The surface this binder covers on integration host factor subunit beta, from Alphaproteobacteria, is a largely hydrophobic stretch formed by two helices and the neighboring strands, with charged side chains around its edges. The binder is a 90-residue miniprotein with four helices. All structures and binding outcomes here are computed predictions, not measurements.

Target sequence: MIKSELVLKIAEQNPHLYQRDVENIVNAILDTIADALARGDRVELRGFGAFSVKKRDARTGRNPRTGESVSISEKVVPVFKTGKEMRQRLNTSPKVLKAAASH

Starting binder: YYTPFERSVKRELMREPDFLRLWRSVARDATRRLERRAGRRFSAREREIVARIAGPVLVAVFAAQRAASQGLPEYQGILREFREKRRRRL

Backbone model:
């Protein structure tokens, strides 16, 4: 699936939106994910894996493959690590989707 | 509409509390990025639209990563687009 197919699929689910607005929103979301990964923020999903990007582990002394990160931060790569620290600054209460219960 | 593979990924993701937190966080930050480009604040309705779209996008991204880890080429396109994504210049 490529981005244009994703945009079309989402536009079908939201028929009141112009496709270009859907594309702009999709791009903003992808950029948000890439930036968070580039900053080294982590997102752990226990049974799925964790997303993180090292931007520079100068102290690891290795070529930061993930640290050259600009291109890696623009791609989502599974980082198979635990995220015990992932309770994360992104953390909001797990009941965040109560609104889906539609009240 | 999800393919069977994406539906399986979505089902796993929806069981994880951390995914729900990621969804909300990504939606909020994406909204702020859109507001900066537009030069105005979004209404609550506009923010809800961004949040609704963020879910399927996250599912597609995670599905692409799982497919790549399994060697399935079908999702390489979204990963390539994500890699080539830079700031929109326009």
């Amino acid at each position: 699936m490529i981005k244009s197919e994703l945009v079309l699929k989402i536009a079908e689910q939201n028929p009141h939106l112009y496709q270009r607005d859907v594309e702009n929103i999709v791009n903003a979301i992808l950029d948000t994910i890439a930036d968070a990964l580039a900053r080294g923020d982590r997102v752990e999903l226990r049974g799925f894996g964790a997303f993180s990007v090292k931007k520079r582990d100068a102290r690891t002394g290795r070529n930061p493959r993930t640290g050259e990160s600009v291109s890696i931060s623009e791609k989502v790569v599974p980082v198979f690590k635990t995220g015990k620290e992932m309770r994360q600054r992104l953390n909001t209460s797990p009941k965040v989707l109560k609104a889906a219960a539609s009240h | 509409y999800y393919t069977p593979f994406e539906r399986s990924v979505k089902r796993e993701l929806m069981r994880e509390p951390d995914f729900l937190r990621l969804w909300r966080s990504v939606a909020r930050d994406a909204t702020r990025r859109l507001e900066r480009r537009a030069g105005r604040r979004f209404s609550a309705r506009e923010r809800e639209i961004v949040a609704r779209i963020a879910g399927p996008v996250l599912v597609a991204v995670f599905a692409a990563q799982r497919a790549a880890s399994q060697g399935l080429p079908e999702y390489q396109g979204i990963l390539r687009e994500f890699r080539e994504k830079r700031r929109r210049r326009l």

Each design is made from, and compared with, the working design, meaning the best one so far.

Binder A54, in helix 3, rests against target I29. Before A54F goes on an order sheet, is it predicted to hurt binding?

Result: Yes, predicted binding suffers, and the change is dropped. F54 still meets target I29, but the binder shifts, and its I53 and V57 lose target I29 and L6, respectively. The ring probably needs more room than this spot offers.

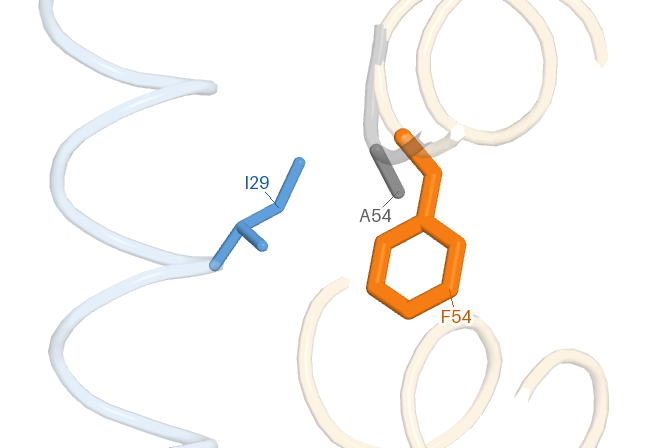
A54F beside target I29, with the old side chain gray, the new one orange and the target blue. Each close-up shows one of several predicted models, with close polar atoms joined by dashes; a bond that most other predictions lack is treated as absent in the text.

Binder M14, in helix 1, has no lasting target contact, while V50, in helix 3, touches target I25. What is the predicted binding consequence of M14I/V50N?

Result: Negligible, so the working design stays. I14 also sits off the interface, and N50 still meets target I25 in a shifted pose. A polar side chain of similar size seems tolerable there, at least in this pair.

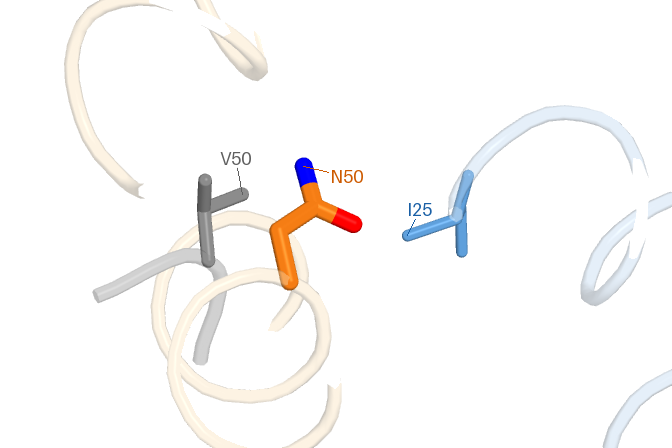
V50N next to target I25.

Binder L20, in helix 2, lies against target L97. In the model, does L20K tighten or loosen the complex?

Result: Neither; modelled binding is about the same, and L20 stays. The lysine gives up the contact and the pose shifts, suggesting that this hydrophobic pairing near the target's C-terminus contributes little.

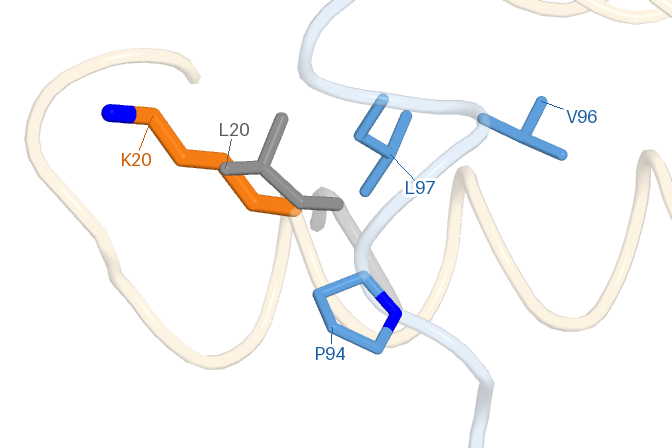
L20K with target P94, V96 and L97.

Binder A30, in helix 2, sits against target A28 and I29, and binder F62, in helix 3, nestles among target L45, F48 and F51. Would A30W/F62Y be expected to help or hurt the interaction?

Result: Hurt, in the prediction, and neither change is kept. The binder adopts a different pose, with W30 on target I29, T32, I33, V43 and L45, and Y62 displaced to target F80 and T82. The tryptophan's bulk or the tyrosine's hydroxyl could each disturb the original hydrophobic fit.

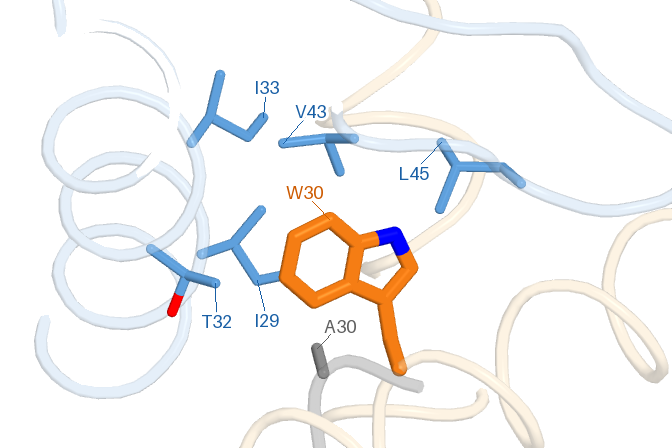
A30W with target I29, T32, I33, V43 and L45, the old binder laid onto the new pose.

Binder Y1, in the opening loop, makes a backbone hydrogen bond to target K9. Is predicted binding tighter or looser after Y1S?

Result: Tighter, and Y1S enters the working design. S1 keeps the hydrogen bond, which needs no aromatic ring. The pose shifts, bringing binder R86 onto target A38 and taking binder R24 off target T92, but the contacts do not clearly explain the gain.

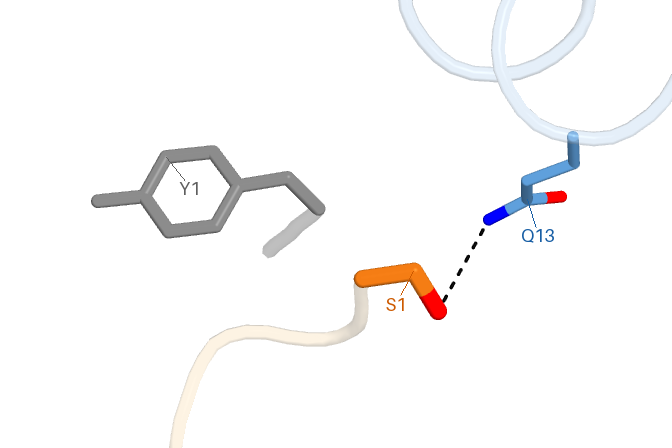
Y1S near target Q13.

Binder V57, in helix 3, is surrounded by target L6, V26, I29 and L30, while binder R83, in helix 4, only grazes target K75. Before ordering V57L/R83L, should we expect it to hurt binding?

Result: Yes, predicted binding suffers badly, and the pair is discarded. L57 meets the same residues, and L83 has no steady partner. The binder shifts, losing the salt bridge from its E6 to target K9 and the contact of its P56 with target I10. Leucine may overfill the valine's site, though its effect is not isolated.

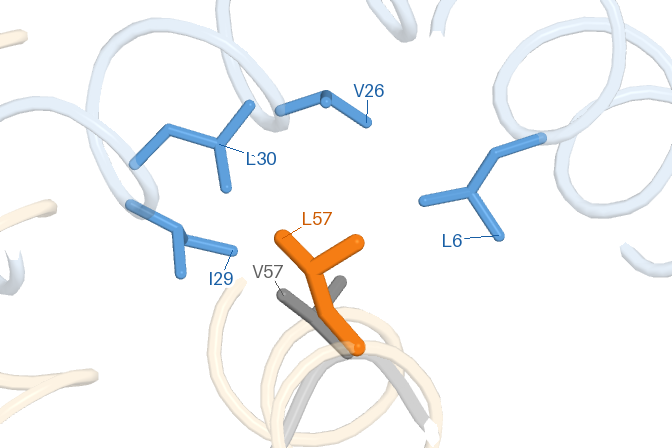
V57L among target L6, V26, I29 and L30, the old binder laid onto the new pose.

Binder R21 and R24, in helix 2, have no stable target contacts in the working design. What verdict describes the predicted effect of R21Y/R24V on binding?

Result: Neutral, and both arginines stay. Y21 reaches target M86 and L90, and V24 reaches target V96, but binder E74 and I78 lose their backbone hydrogen bonds to target M1. The gains and losses may cancel.

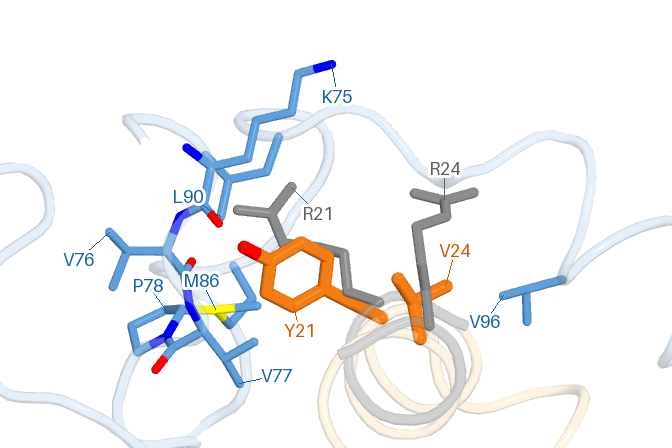
R21Y/R24V with target residues including M86, L90 and V96.

Binder L13, in helix 1, leans on target F48, and binder I78, in helix 4, shares a backbone hydrogen bond with target M1. Does L13Q/I78K tighten or loosen the modelled complex?

Result: It loosens the modelled complex and is set aside. Neither new residue holds a target contact, and binder S1 and E6 let go of target K9. Polar replacements plausibly weaken hydrophobic anchoring, although either change could be responsible.

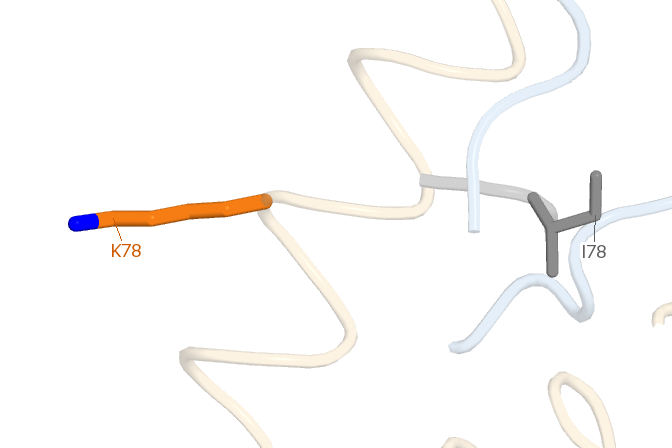
I78K, the old binder laid onto the new pose, with no target residue near enough to draw.

Binder E16, in the loop after helix 1, brushes target R46, and binder R86, in helix 4, touches target A38. Would E16N/R86V help or hurt the predicted interaction?

Result: Help, and both changes join the working design. N16 hydrogen bonds to the backbone of target R46, as does nearby binder D18, while V86 settles against target A34, L37 and P78. A better-seated loop and a compact side chain on a nonpolar patch may both contribute.

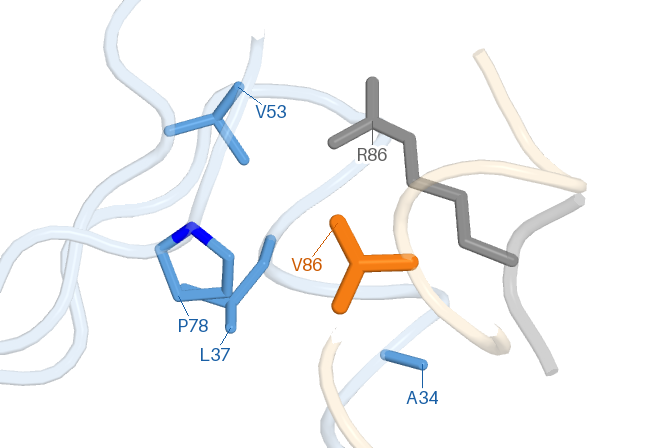
R86V with target A34, L37, V53 and P78, the old binder laid onto the new pose.

Binder V86 now covers target A34, L37 and P78. Tighter or looser predicted binding after V86S?

Result: Looser, so valine stays. Serine only skims target A34 and L37, and binder I78 slips off target I2 and L6. Because this change comes alone, it gives clearer evidence that position 86 benefits from a hydrophobic side chain large enough to reach the patch.

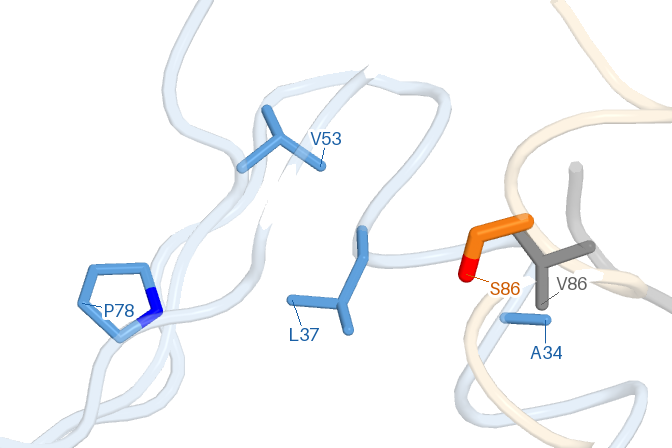
V86S with target A34, L37, V53 and P78.

Binder R21 now lies near the like charge of target R46, and binder L58, in helix 3, contacts target I33. Before R21D/L58K is ordered, does the model say it hurts binding?

Result: Yes, predicted binding falls sharply, and the working design stands. Neither D21 nor K58 keeps a target contact, so reversing the charge yields no salt bridge. Putting lysine by a hydrophobic surface is a likely cost, but the aspartate may share the blame.

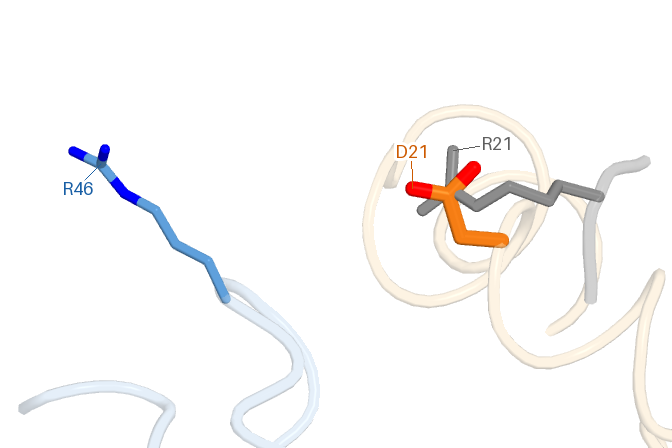
R21D near target R46.

Binder R33, in helix 2, lies along target A28 and D31 and forms a salt bridge with target D35. What predicted effect does R33T have on binding?

Result: None, essentially, and R33 stays. Threonine only just reaches target A28 and T32, while binder R37 picks up a salt bridge with target D31, perhaps compensating for the one lost.

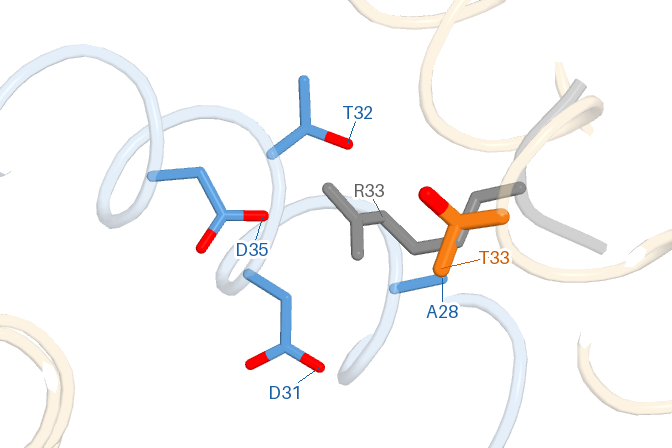
R33T with target A28, D31, T32 and D35.

Binder R21 still neighbors target R46, and binder V57 fits against target V26, I29 and L30. In the model, does R21D/V57W tighten or loosen the complex?

Result: It loosens the modelled complex greatly and is not kept. D21 again finds no partner. W57 adds target L6 and I33 to its contacts, but binder P56 and L58 lose target I10 and I33, respectively. Crowding would fit both this design and the one containing V57L, though R21D is also common to two large losses.

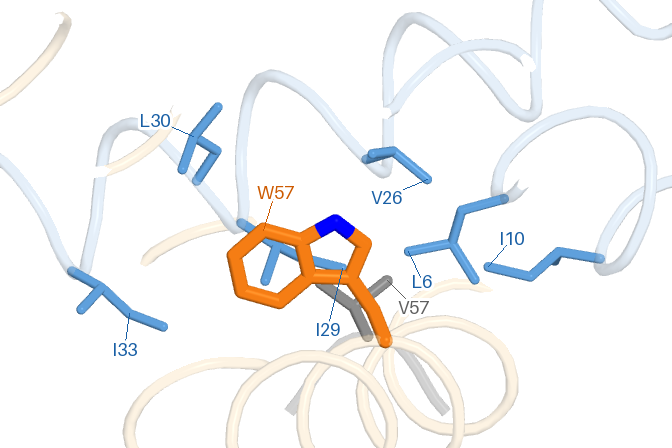
V57W among target L6, I10, V26, I29, L30 and I33.

Binder R33 retains its contacts with target A28, D31 and D35. Would R33E be predicted to help or hurt the interaction?

Result: Neither, really, so the working design is unchanged. Glutamate makes no lasting contact with this acidic edge, and binder R37 again pairs with target D31. Together with R33T, this suggests that the original salt bridge is replaceable.

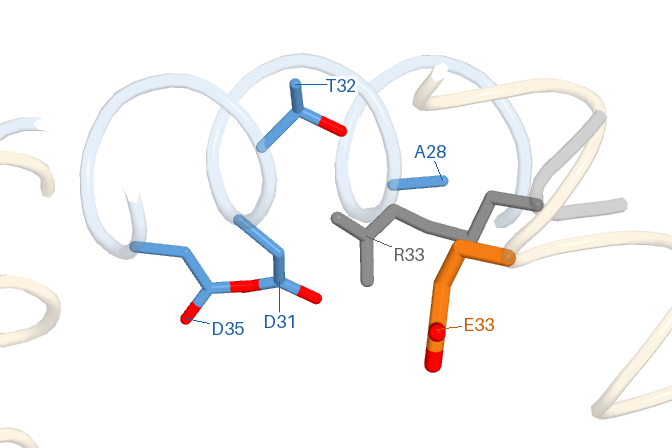
R33E with target A28, D31, T32 and D35.

Binder D18, in helix 2, touches target L45 and holds target R46 through a salt bridge and a hydrogen bond to its backbone. Binder L58 meets target I33. Is modelled binding tighter or looser after D18H/L58K?

Result: Looser, and both changes are dropped. H18 merely grazes target R42, K58 hardly reaches target I33, and binder N16 loses its hydrogen bond to target R46. Disruption of this polar network, a charge beside hydrophobic residues, or both could explain the decline.

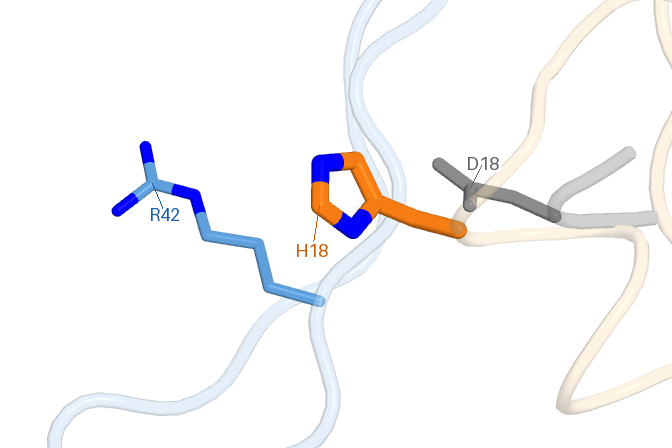
D18H near target R42, the old binder laid onto the new pose.

Binder V61, in helix 3, touches target F51. Binder I78 bonds to the backbone of target M1 and rests on target I2, K3 and L6. Before V61L/I78L goes on the order sheet, is it expected to hurt binding?

Result: No, it is predicted to help, and both changes are kept. L61 spans target I33 and F51, while L78 preserves the old contacts and also lies against target M1. Binder Q65 gains a hydrogen bond to the backbone of target A50, although binder L58 leaves target I33. The leucines probably fill the interface better, but neither can be credited alone.

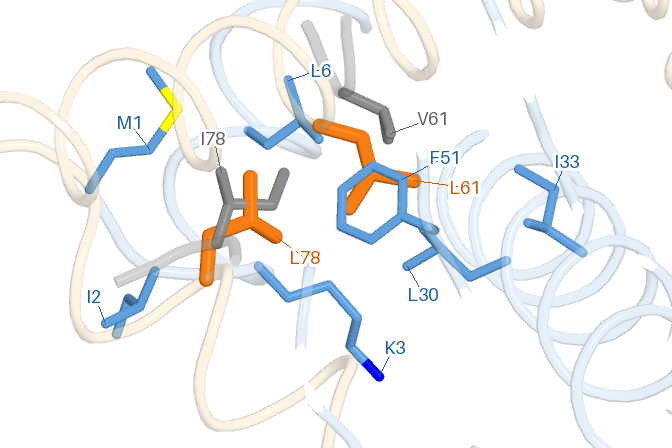
V61L/I78L with target M1, I2, K3, L6, L30, I33 and F51.

The best design overall carries Y1S/E16N/V61L/I78L/R86V and is predicted to bind far better than the start, with a confidently modelled interface.

Final binder: SYTPFERSVKRELMRNPDFLRLWRSVARDATRRLERRAGRRFSAREREIVARIAGPVLVALFAAQRAASQGLPEYQGLLREFREKVRRRL

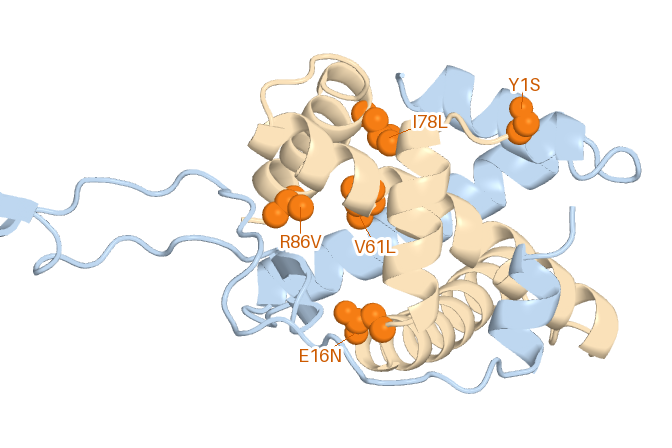
The final complex, with the target pale blue, the binder pale orange and side chains that differ from the start as orange spheres.

For this target, the predictions favor a closely fitted hydrophobic face on binder helix 3: small A54 and compact V57 against the target helix around I29, L61 between target I33 and F51, and F62 among target L45, F48 and F51. Binder L13 extends that face at target F48. On helix 4, they favor aliphatic side chains, with L78 at the target's N-terminus and V86 on target A34 and L37. At the rim, the favored designs place short polar residues, N16 and D18, against target R46, and serine at binder position 1. Binder positions 20 and 33 appear forgiving.

The predictions disfavor a large ring at binder position 54 and serine at 86. Less certainly, because the changes come in pairs, they also argue against extra bulk at 30 and 57, polar or charged replacements at 13, 58, 62 and 78, histidine at 18 and aspartate at 21. A side chain that touches more of the target seems useful only if the rest of the binder can stay seated around it.